# A helical minibinder against a cyanobacterial DUF4926 protein

A tyrosine on one of the target's β-strands marked the middle of this site, with two binder helices meeting over its ring. Around it lay hydrophobic side chains, several acidic residues and flanking loops. The target was a DUF4926 domain-containing protein from Cyanophyceae, and the binder had 93 residues. All structures and binding effects described here were computed, and none was measured.

Target sequence: MKANVYDLVKTSTQVQSDFKPEITIPTGTIGTVIEYYEQPEGYAVDLAIPNEQLVGGYEYHNVILLPQQFVVIKKFETSEKIAG

Starting binder sequence: SLKEIKEELREEFEEELGELEEEGKRAGLSDEKIEELKEAAENVFDELVEENFEGYDEDDEDSPELSDVANKVLRMGKKRIKAIFIMHLPYPQ

Co-folded model of the target and the binder:
Amino acid sequence: MKANVYDLVKTSTQVQSDFKPEITIPTGTIGTVIEYYEQPEGYAVDLAIPNEQLVGGYEYHNVILLPQQFVVIKKFETSEKIAG
Amino acid sequence: SLKEIKEELREEFEEELGELEEEGKRAGLSDEKIEELKEAAENVFDELVEENFEGYDEDDEDSPELSDVANKVLRMGKKRIKAIFIMHLPYPQ
């Protein structure tokens, strides 16, 4: 298992949006892991694409990534500091 | 009905979003930032509902149960909105 739910990741390849296939998501896009799958190993990731026309500055695209398509950049701590 | 299920999902979603708002305030997010994150979360939820209920056929016995689809949407929606807040939490000041 390469990543846990809520880990921050960065794509290492271009990725096509599942819902809007005309959109190519570039290498280096930041996202958050939503689910882990087995057989085959895969990750549902919410990729944050900058968009200044939106309030908040991002639009979010959920995609399925293979382990080789991203690197983990920050582990989510399950510490009591973020209880809730 | 599908309409009733969607209304129930929105109620559950808004309750969870309220909890995340309070957690965000305790973690140091500004009121303006929280409003921005809530709008982003609403958009994600609306898209998730559309994505999962598009083309749902109530008359097809082989279709998934409406309640099963709704539970999937709620579970995924809660995770996705929490992820939005986590991505924008301020780090130590």

That tyrosine was the target's Y60, touched by V44 from the binder's helix 2 and by I84 and H88 from helix 3. Each mutant was built on the best design so far, called the working design, and compared with it. Replacements always refer to binder residues.

## Helix 2 and the binder's loops

The first mutant carried E47Q in helix 2, where the glutamate had only grazed the target's Y60. There was reason to expect binding neither stronger nor weaker, and the working design stayed as it was. The glutamine lay against the target's F19, and the binder's R80 gained a hydrogen bond to the backbone of Y60. Apparently neither these contacts nor the lost charge mattered much.

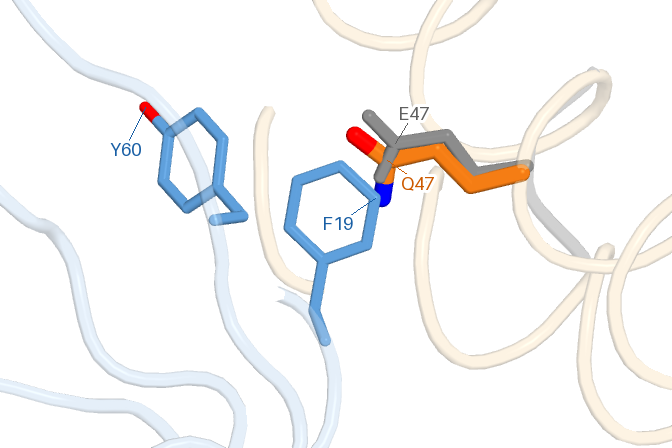
E47Q beside the target's F19 and Y60, with the old side chain gray, the new one orange and target residues blue. Here and below, any dashes link polar atoms that lie close in one sampled model; some don't hold up in repeat predictions, and the text doesn't count them.

Y56F+P92N changed two loop residues, neither of which had touched the target steadily. With both made, the binder was predicted to grip more tightly, and this mutant became the working design. F56 still had no lasting contact, but N92 rested on the target's L8, while the binder's F85 and Y91 picked up target I82 and E80, respectively. Removing proline may have freed the tail to settle on the target, though neither replacement was tried alone.

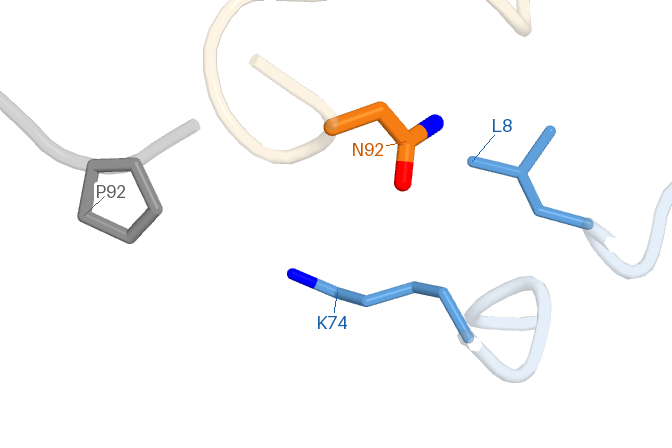
P92N near the target's L8 and K74, with the old binder laid onto the new pose.

E39A shortened a helix 2 glutamate that leaned on the target's V55. Placed in the working design, it left predicted binding about where it was and was not kept. Alanine still reached V55, suggesting that the contact needed only the base of the side chain.

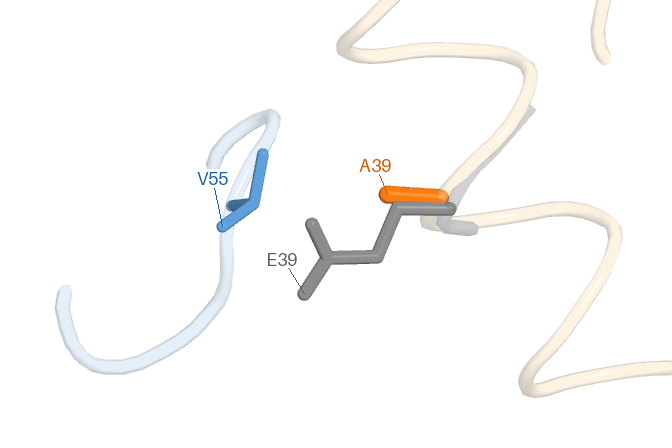
E39A beside the target's V55.

## Helix 3, the tail and their neighbors

E47I+K79H combined another change at the glutamate near target Y60 with one in helix 3, where K79 lay on the target's I34 and formed a salt bridge with its E35. The mutant was predicted to lose much of its affinity. I47 met target F19, but H79 merely brushed Y6, I34 and E35, and the binder's F85 and Y91 lost contacts. Histidine is shorter than lysine and mostly neutral, so the missing salt bridge was a plausible cause, although I47 may have contributed.

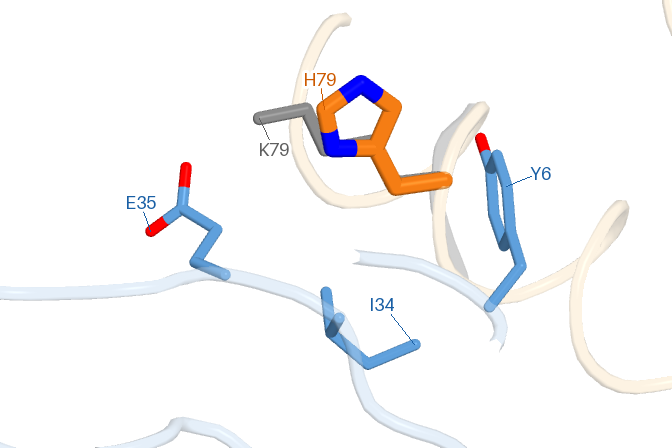
K79H with the target's Y6, I34 and E35.

L89F enlarged a tail leucine that touched the target's I82. There was reason to expect little change in binding, and the replacement was set aside. F89 found no stable partner. The binder's E23 and F85 also left I82 and its A83 left target Y6, while M87 gained target Y58. These lost contacts seemed dispensable, or at least easily offset.

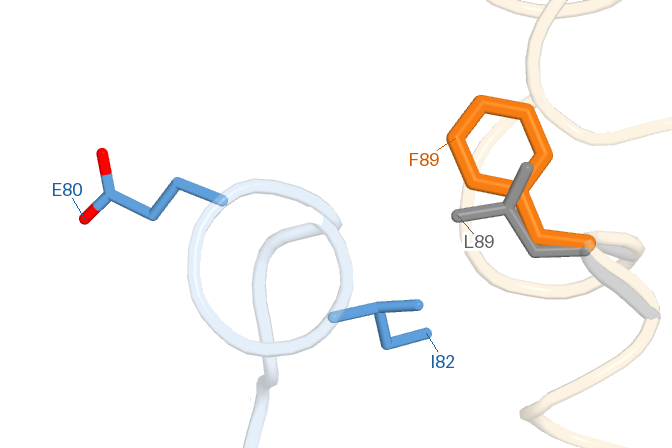
L89F near the target's E80 and I82.

G24M+A83M replaced two small residues: G24 in helix 1, at the fringe of target I82, and A83 in helix 3, seated on target Y6 and T32. Once both were made, the expected grip was far looser. The binder could not be placed on the target with confidence. Methionine probably crowded the space that alanine had filled, but losing the glycine could also have disturbed the binder.

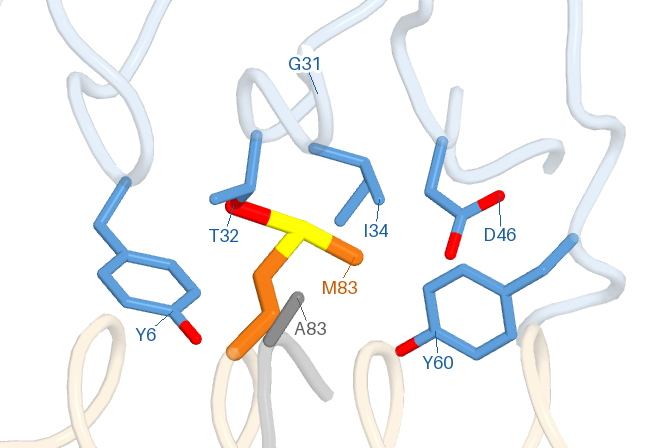
A83M among the target's Y6, G31, T32, I34, D46 and Y60.

H88F+N92P altered the histidine that lay on target Y58 and hydrogen-bonded to Y60, and restored proline where asparagine had touched target L8. In the working design, the pair shifted predicted binding unfavorably. F88 kept Y58, but its ring could not make the hydrogen bond, and P92 lost L8. Either loss could have been responsible, and several nearby contacts went with them.

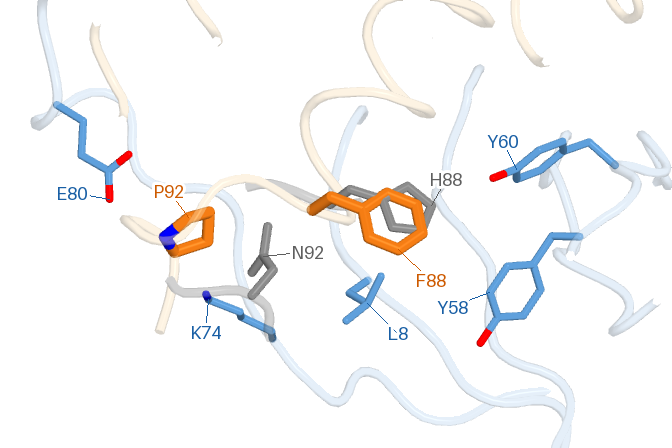
H88F+N92P with the target's L8, Y58, Y60, K74 and E80.

K79E+I84S changed the lysine paired with target E35 and the isoleucine resting on target Y60. This mutant was predicted to lose a great deal of affinity. No reliable binding arrangement emerged. One replacement put an acid beside an acid and the other removed hydrophobic cover from a tyrosine, so both were plausible causes.

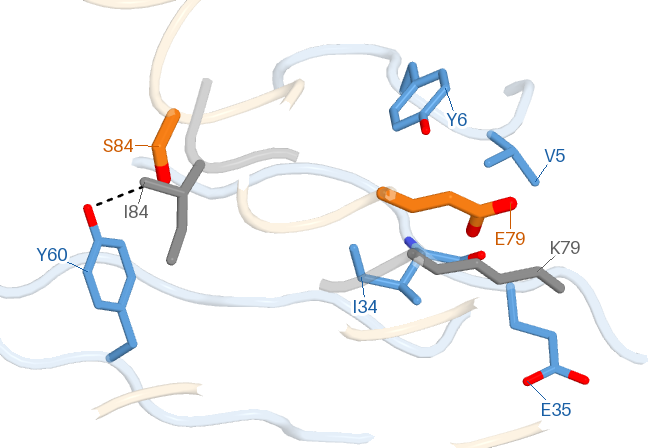
K79E+I84S with the target's V5, Y6, I34, E35 and Y60.

K79I changed only that lysine, which had contacted both I34 and E35 on the target. There was reason to expect much weaker binding. Again the binder's placement was uncertain. Isoleucine is hydrophobic enough to suit I34 but offers E35 nothing. Together with the histidine and glutamate mutants, this suggested that position 79 needed a long, positively charged side chain.

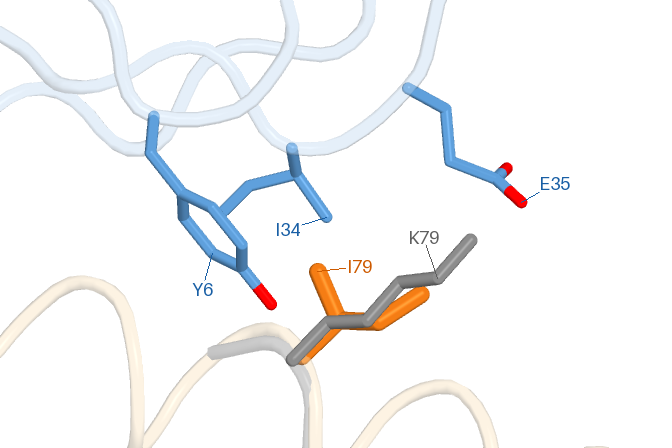
K79I near the target's Y6, I34 and E35, with the mutant laid onto the earlier design's pose.

## Around the target's C-terminal loop and acidic residues

E23D+F85I trimmed residues in helices 1 and 3 that both touched the target's I82. With the two in place, the modelled grip was looser. Both new side chains still reached I82, while the binder's A83 lost target Y6 and its M87 lost L8. A small shift of helix 3 was possible, but the contacts did not clearly explain the result.

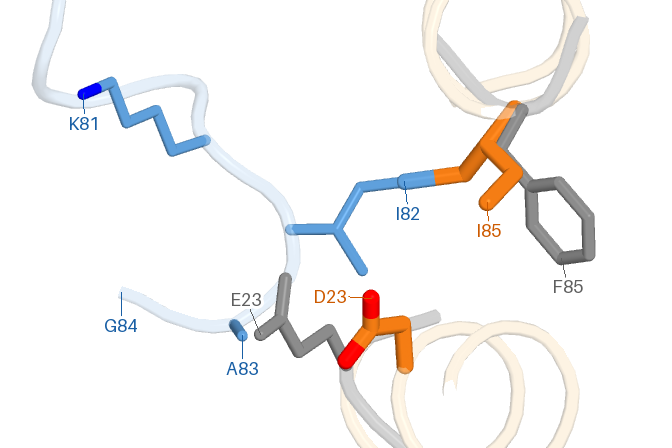
E23D+F85I beside the target's K81, I82, A83 and G84.

R75K+I86V made two conservative changes in helix 3. R75 had formed a second salt bridge with target E35, and I86 had nestled against target Y6, F76 and I82. Introduced together, they moved predicted binding in an unfavorable direction. K75 no longer held E35, and V86 kept the two aromatic rings but lost I82. The binder's M76 also slipped off E35. Each shorter side chain may have lacked the necessary reach, and their effects could not be separated.

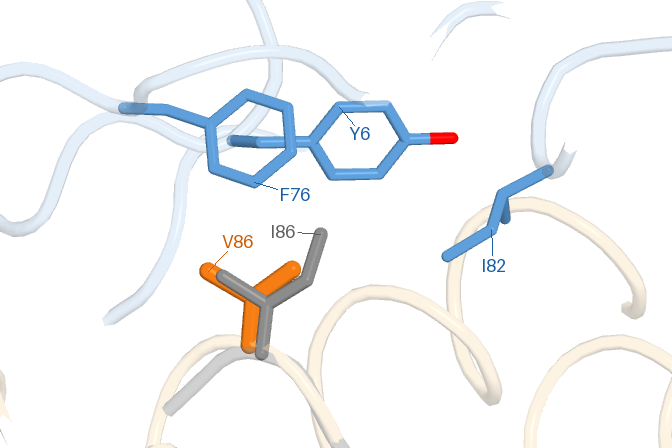
I86V with the target's Y6, F76 and I82.

R80Q+L89F joined the earlier change at the leucine on target I82 with one at R80, which lay across target I34 and formed a salt bridge with D46. The mutant was expected to suffer a large loss of affinity. Q80 only skimmed target I34, D46 and N62, and F89 again had no steady partner. Because L89F alone had made little difference, the loss most likely came from R80Q, which left D46 without its countercharge.

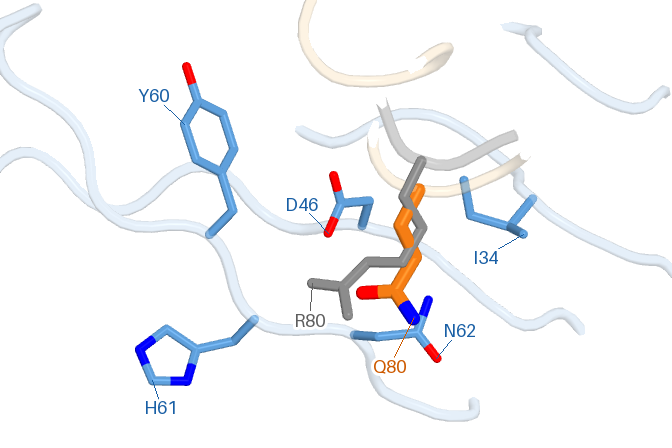
R80Q with the target's I34, D46, Y60, H61 and N62.

L89R+Y91T changed the tail, where L89 touched target I82 and Y91 lay against target K74 and E80, with a backbone hydrogen bond to K74. There was reason to expect weaker binding. R89 formed a salt bridge with E80, but T91 hardly reached K74 and the hydrogen bond was gone. The new ion pair may not have repaid the lost packing, though neither replacement was isolated.

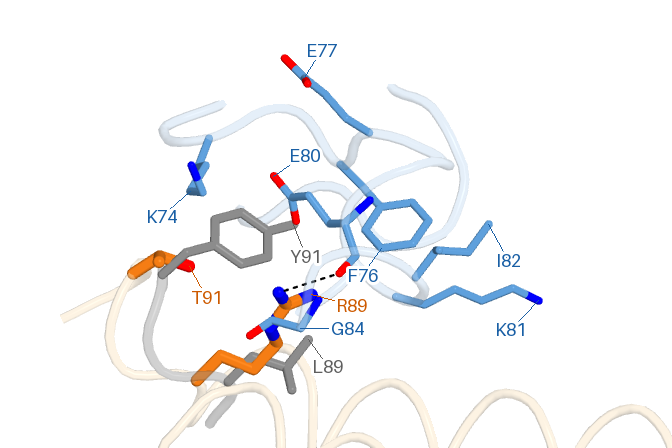
L89R+Y91T with the target's K74, F76, E77, E80, K81, I82 and G84.

K82E reversed the charge of a helix 3 lysine that lay against the target's Y6, I82 and A83 and hydrogen-bonded to the backbone of I82. Once it was made, the binder was predicted to hold far more loosely. It adopted a different pose, with E82 against target L8 and salt-bridged to K74. Glutamate cannot donate lysine's hydrogen bond and has less hydrocarbon to lay on a ring, which may have undermined the original arrangement. The new salt bridge thus belonged to a displaced binder.

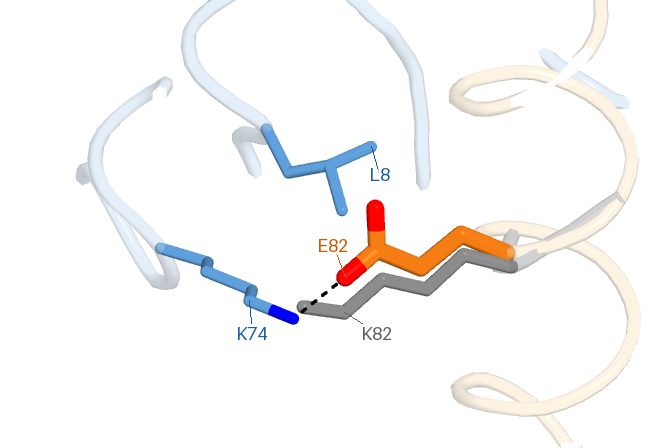
K82E with the target's L8 and K74, the old binder laid onto the new pose.

I86M changed only the isoleucine lodged against target Y6, F76 and I82. In the working design, it shifted computed binding unfavorably. Like valine, methionine kept Y6 and F76 but lost I82, and the binder's A83, F85 and M87 each lost a contact. Since the longer side chain missed I82 too, isoleucine's shape probably mattered more than length alone.

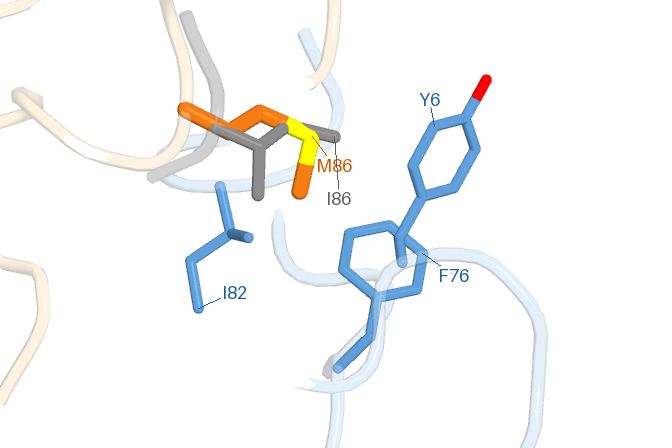
I86M with the target's Y6, F76 and I82.

## Helices 2 and 3 along the strand face

E47D shortened the helix 2 glutamate at the edge of target Y60. The mutant was predicted to keep about the same affinity and was not adopted. Aspartate made no persistent contact. As with glutamine, the result suggested that this position contributed little.

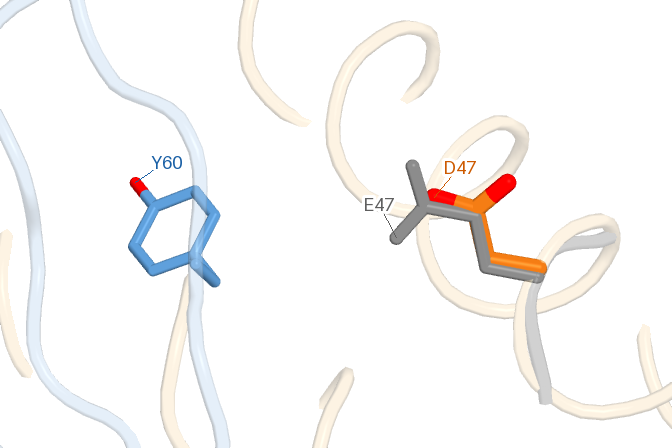
E47D near the target's Y60.

E23D+R80Y again shortened the glutamate on target I82, and also replaced the arginine that contacted target I34 and D46. There was reason to expect far weaker binding. The modelling found no trustworthy pose. E23D had appeared earlier in a mutant with a milder loss, so suspicion fell on the tyrosine, which, like glutamine, could not balance the charge of D46.

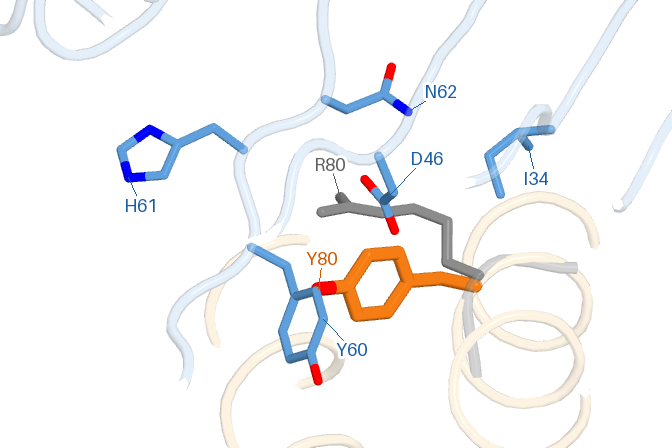
R80Y near the target's I34, D46, Y60, H61 and N62, with the mutant laid onto the earlier design's pose.

N43R lengthened a helix 2 residue that had no regular contact with the target. Once it was made, the predicted grip was tighter, and this mutant became the working design. The arginine lay along target L54 and hydrogen-bonded to the backbone of Y58, although the binder's E36 lost target G56. Its long chain and hydrogen-donating tip probably let it use a surface that asparagine could not reach.

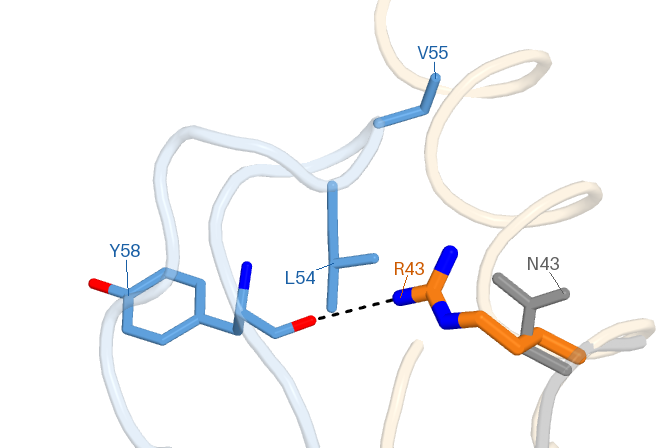
N43R with the target's L54, V55 and Y58.

R75Y replaced the helix 3 arginine paired with target E35. Placed in the new working design, it shifted predicted binding sharply for the worse. No dependable pose was found. Tyrosine lacks the charge, and the earlier lysine had kept the charge without holding E35, so arginine's reach and broad charged tip were probably both useful.

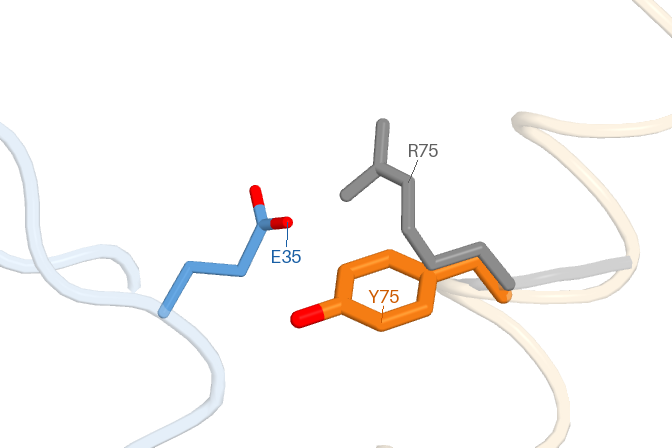
R75Y near the target's E35, with the mutant laid onto the earlier design's pose.

## What the target wanted from a binder

The best design carried N43R+Y56F+P92N. It was predicted to bind far better than the starting binder, with a confidently modelled interface.

Final binder sequence: SLKEIKEELREEFEEELGELEEEGKRAGLSDEKIEELKEAAERVFDELVEENFEGFDEDDEDSPELSDVANKVLRMGKKRIKAIFIMHLPYNQ

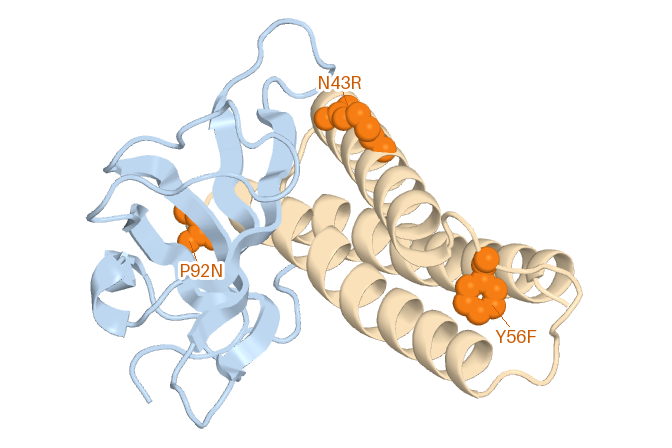
The final complex, with the target pale blue, the binder pale orange and side chains that differ from the start as orange spheres.

The predictions favored a helix 3 that presented long, positive side chains: R75 and K79 to the target's E35, R80 to its D46, and K82 across its Y6. They also favored isoleucine at binder position 86, against target Y6 and F76. Evidence from paired replacements, and therefore less certain, supported a small residue at 83, a hydrophobic one at 84 and a hydrogen-bonding one at 88, the latter two facing target Y60.

At the edges, the predictions favored arginine at binder position 43, reaching target L54 and the Y58 backbone, and more tentatively a tail with Y91 on target K74 and N92 on L8. Binder positions 39, 47 and 89 tolerated the single replacements tried. The changes to avoid were those that neutralized or reversed the basic residues of helix 3, and probably those that crowded position 83 or traded close packing for a peripheral salt bridge.